The target was a uracil-DNA glycosylase-like domain-containing protein from Bacillota. Its site was a mostly helical surface, where two phenylalanines lay among small and charged side chains.

Target sequence: MDSCFEPVIWPEDKLPKEAVAYRECEVCTEKARIIWGEGNPKAPVVIILDNPGAREDKDGHEYVCGTRQTLQTALHQADLTPDDIYITYLLKCRPLRRYNKEEARAFSKSFLIQQIKTIQPQLLVCLGDTVVQAMFDDQEAHVKNLRGSWHVILGYPCIVSYHPLAVRRRPNLARQFREDWDMLRQRLSGC

The starting minibinder, of 64 residues: GRVVPLDLDDPAVRRALAEVDRALREHERQGISAAAMVTFEDERGREQRLIAKPSGRYLLVPLN

The binder's strands covered target Ala21, Phe107 and Phe111, while the backbone of one loop formed hydrogen bonds with target Ala106 and Asp137. None of these binders was made or assayed, and all structures and outcomes are predictions. Each trial altered the best design so far, the incumbent, and was compared with it.

The first trial, Gly31Thr, replaced a loop glycine that grazed target Asp137. Computed binding went down sharply, and the variant could not be placed reliably on the target. Glycine allows backbone angles that a branched threonine resists, so the loop may have lost its shape.

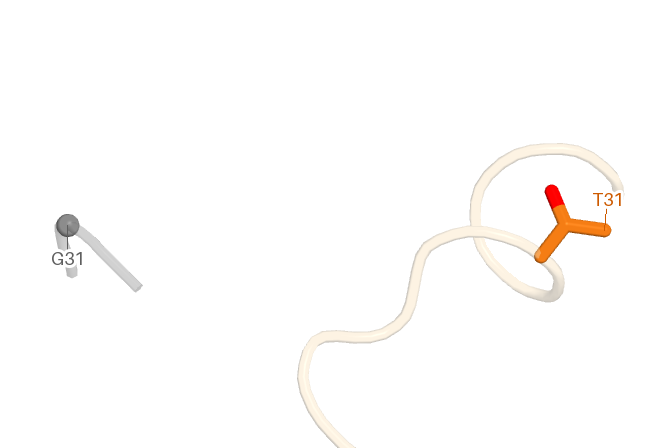
Gly31Thr laid onto the earlier pose, with the old side chain gray and the new one orange; target residues, elsewhere blue, are too distant to be drawn. Throughout, dashed lines are the polar contacts of just the one model drawn; the text goes by what most predictions agree on, which may be fewer bonds.

Ile32Phe+Pro54Val changed an isoleucine in light contact with target Lys109, Ile113 and Asp137, and a proline resting on target Ala106. The pair was predicted to destabilize the complex greatly. No dependable arrangement emerged, and either the bulkier ring or the loss of proline's rigidity could have been responsible.

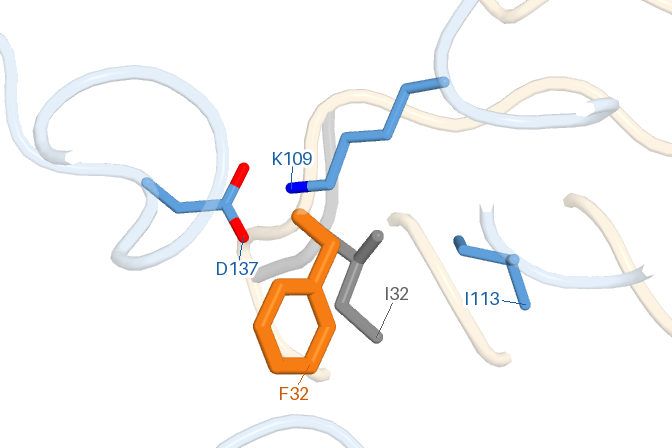
Ile32Phe laid onto the earlier pose, beside target Lys109, Ile113 and Asp137.

In the binder's second strand, Arg49His replaced an arginine lying against target Ala21. Computed binding went up, and the variant became the incumbent. Histidine kept that contact and added target Glu18, suggesting that a compact ring fitted this helix face better than a long, flexible chain.

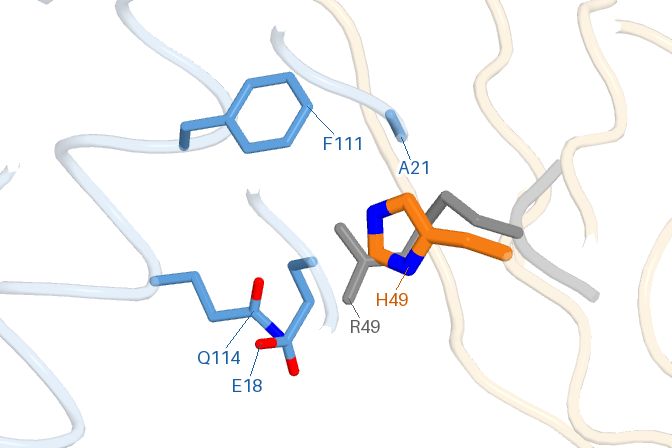
Arg49His with target Glu18, Ala21, Phe111 and Gln114.

Ser33Asn+Met37Gln altered a loop serine with backbone hydrogen bonds to target Lys109 and Asp137, and a first-strand methionine lying across target Ser110, Phe111 and Gln114. The changes were predicted to stabilize the complex, and both were carried forward. Asn33 retained the bond to Asp137, while Gln37 stayed against Ser110 and Phe111 and gained a hydrogen bond to Ser110. An amide of about methionine's length plausibly suited this partly polar patch, although neither change was tried alone.

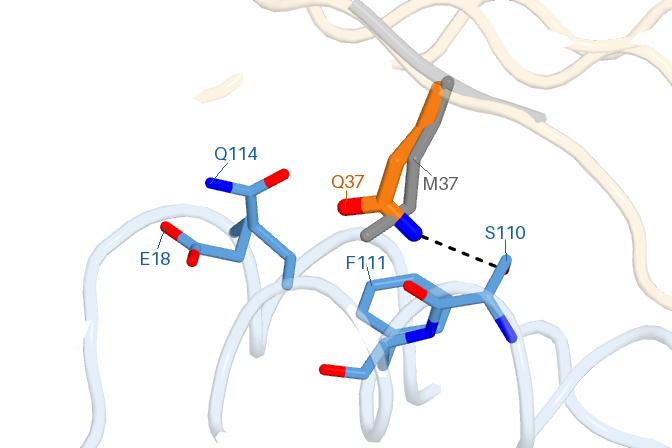
Met37Gln with target Glu18, Ser110, Phe111 and Gln114.

Asn33Ile+Pro54Tyr exchanged the asparagine bonded to target Asp137 and the proline on target Ala106. Computed binding went down steeply. Ile33 made backbone hydrogen bonds to target Lys109 and Asp137 and leaned on the latter, but Tyr54 only brushed Ala106. The cost may have come from losing the proline's fit, or from putting a hydrocarbon beside a carboxylate.

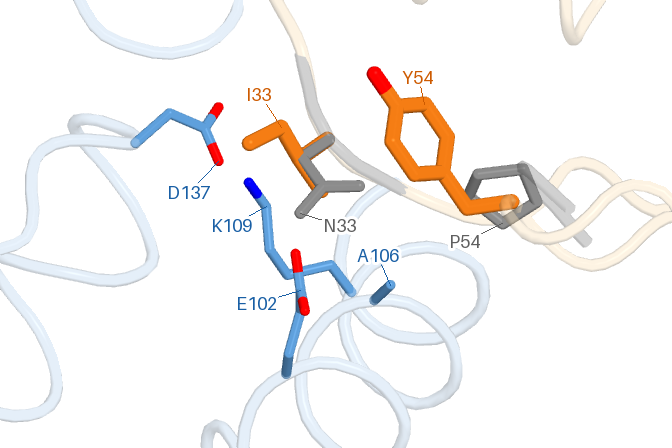
Asn33Ile+Pro54Tyr with target Glu102, Ala106, Lys109 and Asp137.

Ile32Asn+Ala35Trp replaced the isoleucine skimming target Lys109, Ile113, Asp137 and Leu154, and an alanine whose backbone bonded to that of target Ala106. The prediction was a strongly destabilized complex. Asn32 formed a hydrogen bond to Lys109, and Trp35 kept the backbone bond while covering target Ala106 and Phe107, but binder Pro54 lost its contact with Ala106. The large indole may have displaced the proline, so that new contacts came at the expense of an existing one.

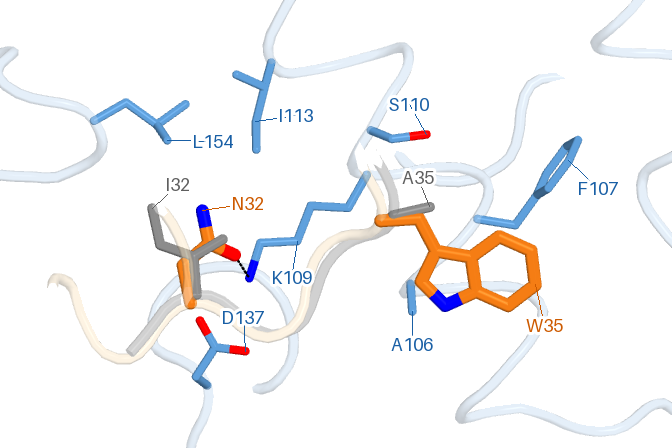
Ile32Asn+Ala35Trp with target residues including Ala106, Phe107, Lys109 and Asp137.

Arg2His+His49Glu changed a loop arginine at the fringe of target Glu24 and the histidine against target Glu18, Ala21 and Phe111. Computed binding went far down, leaving no trustworthy model of the complex. Repulsion between binder Glu49 and target Glu18 was a likely cause, though the loss of Arg2 could also have mattered.

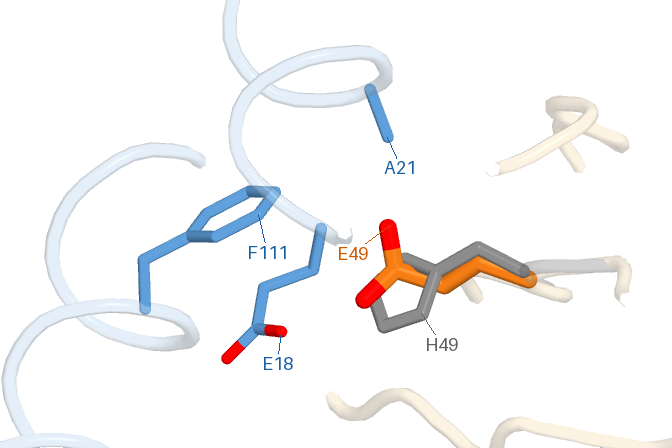
His49Glu laid onto the earlier pose, near target Glu18, Ala21 and Phe111.

Gln48Phe altered a second-strand residue that had no lasting contact with the target. Computed binding was essentially unchanged, and the incumbent stayed. The phenylalanine found no partner either, probably because neighboring side chains in a strand point to opposite faces, and His49 faced the target.

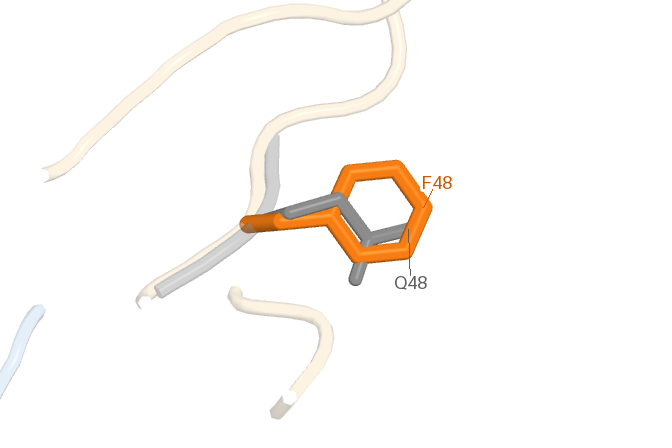
Gln48Phe, with no target residue close enough to be drawn.

Ile32Ser+Ala36Glu combined a change at the isoleucine near target Ile113 and Leu154 with one at a first-strand alanine that just reached target Ser110. Together they were predicted to destabilize the complex severely, and the binder's position became uncertain. Serine may have removed useful nonpolar cover, or glutamate may have brought a charge into too small a space.

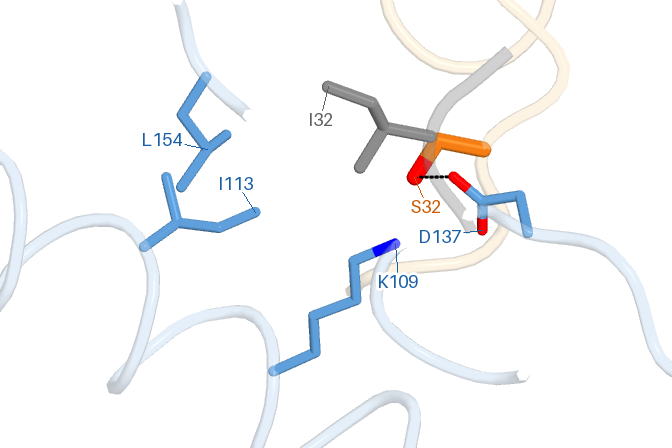
Ile32Ser with target Lys109, Ile113, Asp137 and Leu154.

Gln37Met+Val61Met restored methionine in place of the glutamine bonded to target Ser110, and lengthened a third-strand valine seated on target Ala21. Computed binding went down by a wide margin, with no reliable placement. Methionine could not keep the amide's hydrogen bond, but earlier designs had accommodated Met37, so crowding at position 61 may have added to the loss.

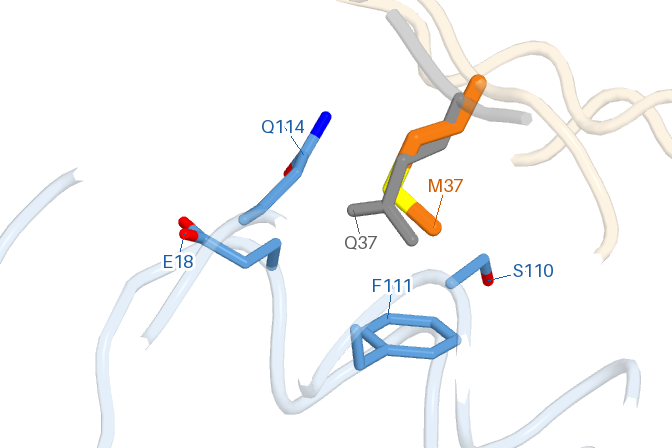
Gln37Met with target Glu18, Ser110, Phe111 and Gln114.

Ala34Phe enlarged a loop alanine nestled against target Lys109. This single change was predicted to destabilize the complex greatly, and no convincing bound arrangement remained. A space that held a methyl group probably could not take an aromatic ring.

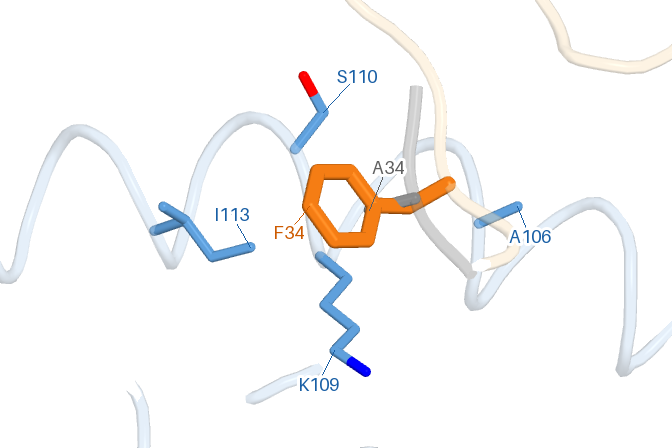
Ala34Phe with target Ala106, Lys109, Ser110 and Ile113.

Ala34Gln put a flexible, polar side chain in place of the same alanine on target Lys109. Computed binding went down, though less than with phenylalanine. Gln34 lay against target Ser110 instead, and binder Ile32 and Lys53 settled onto target Asp137 and Phe107, respectively, but Asn33 lost its backbone hydrogen bond to Asp137. The loop apparently shifted to make room, and both replacements pointed to a need for small size.

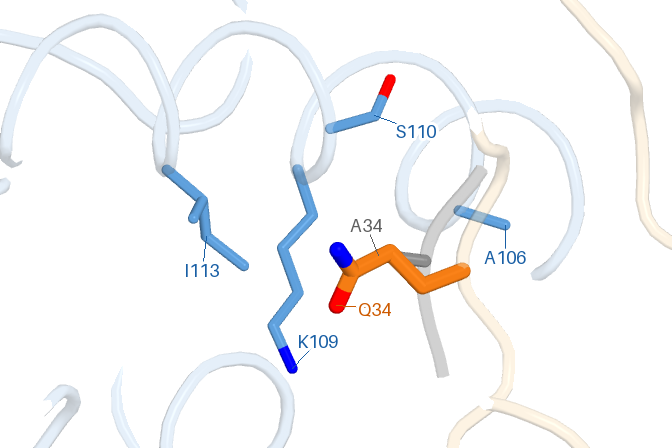
Ala34Gln with target Ala106, Lys109, Ser110 and Ile113.

Glu43Ala removed the charge from a loop residue that did not persistently touch the target. Computed binding held about level, and the change was not kept. Ala43 likewise stayed off the interface. Binder Glu47 ceased to lie against target Lys17, seemingly at little cost.

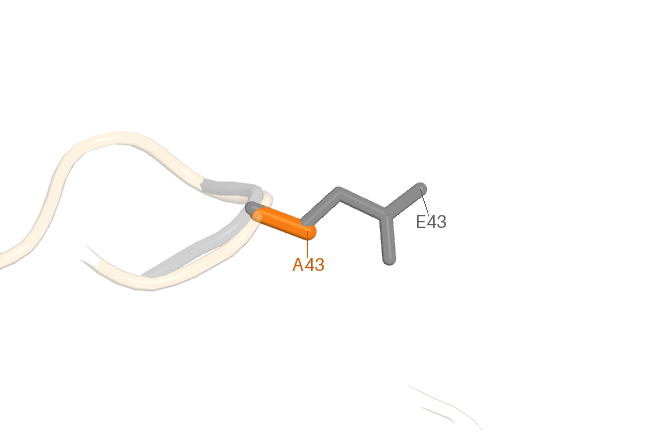
Glu43Ala, with no target residue within drawing range.

His27Leu+Gln37Thr changed a helix histidine in glancing contact with target Ile113, and the glutamine that engaged target Ser110 and Phe111. Computed binding went down heavily. Leu27 touched Ile113 just as lightly, whereas Thr37 lost the hydrogen bond and the Phe111 contact, only skirting target Ser110 and Gln114. Threonine was probably too short, although the helix change could have contributed.

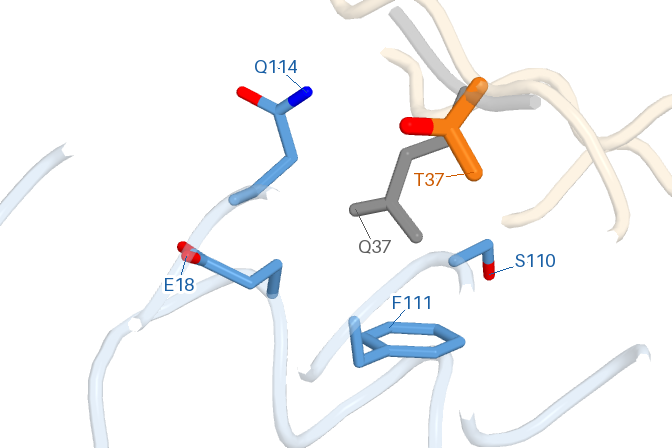
Gln37Thr with target Glu18, Ser110, Phe111 and Gln114.

Val3Ala+Lys53Met trimmed a loop valine resting on target Glu24 and replaced a second-strand lysine that scarcely reached target Phe107. The pair was predicted to stabilize the complex and passed into the incumbent. Ala3 kept only a faint contact with Glu24, while Met53 lay against target Glu103 and Phe107. An uncharged, flexible chain beside the aromatic ring was the likelier source of the gain, but no variant separated the two changes.

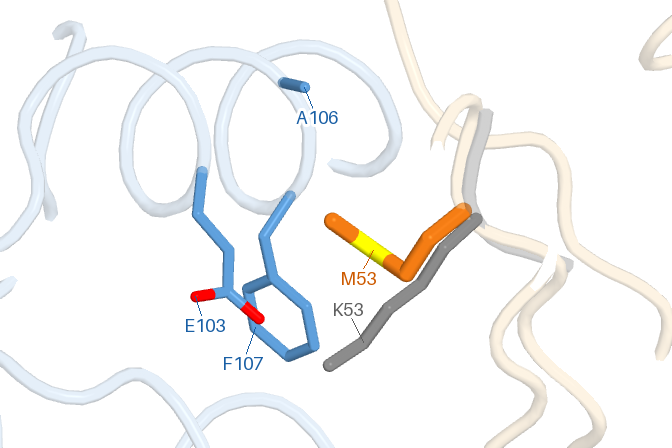
Lys53Met with target Glu103, Ala106 and Phe107.

Gly31Asn+Ile32Arg altered the glycine near target Asp137 and the isoleucine bordering target Lys109, Ile113, Asp137 and Leu154. Computed binding went down drastically, and the bound geometry was left unresolved. Losing glycine may again have strained the loop, and arginine may have been repelled by Lys109.

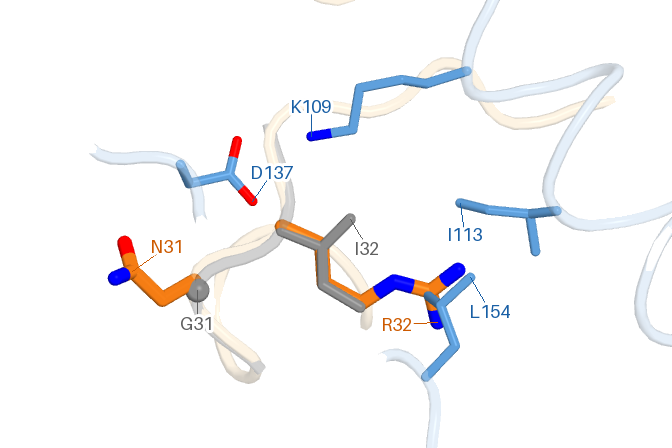
Gly31Asn+Ile32Arg laid onto the earlier pose, beside target Lys109, Ile113, Asp137 and Leu154.

The best design overall carried Val3Ala+Ser33Asn+Met37Gln+Arg49His+Lys53Met. Its computed binding was far above that of the start, and its interface was predicted with confidence.

Final sequence: GRAVPLDLDDPAVRRALAEVDRALREHERQGINAAAQVTFEDERGREQHLIAMPSGRYLLVPLN

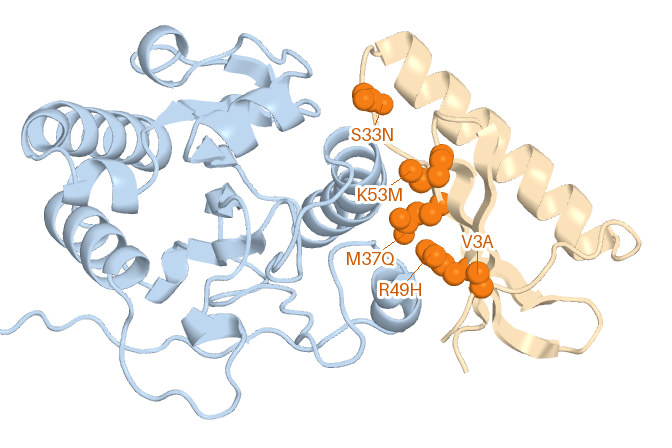
The whole final complex, with the target pale blue, the binder pale orange and the side chains that differ from the start as orange spheres.

For this target, the predictions favored a close-fitting loop beside a broad strand surface. In the loop, binder Asn33 and Ala35 made backbone hydrogen bonds, the first to target Lys109 and Asp137 and the second to Ala106 and Ser110, with a small Ala34 between them. Nonpolar Ile51, Met53 and Leu59 gathered around target Phe107, while Pro54 and Val61 covered target Ala106 and Ala21. Position 37 did best with an amide long enough to reach target Ser110 and Phe111, and position 49 with a compact ring against target Glu18 and Ala21. At the edges, binder Glu47 and Arg57 formed salt bridges with target Lys17 and Glu103.

The predictions argued most directly against bulk at binder position 34 and threonine in place of Gly31. Less certainly, because the changes came in pairs, they disfavored replacing Ile32 or Pro54, enlarging Ala35 or Val61, shortening Gln37, and placing an acid at position 36 or 49.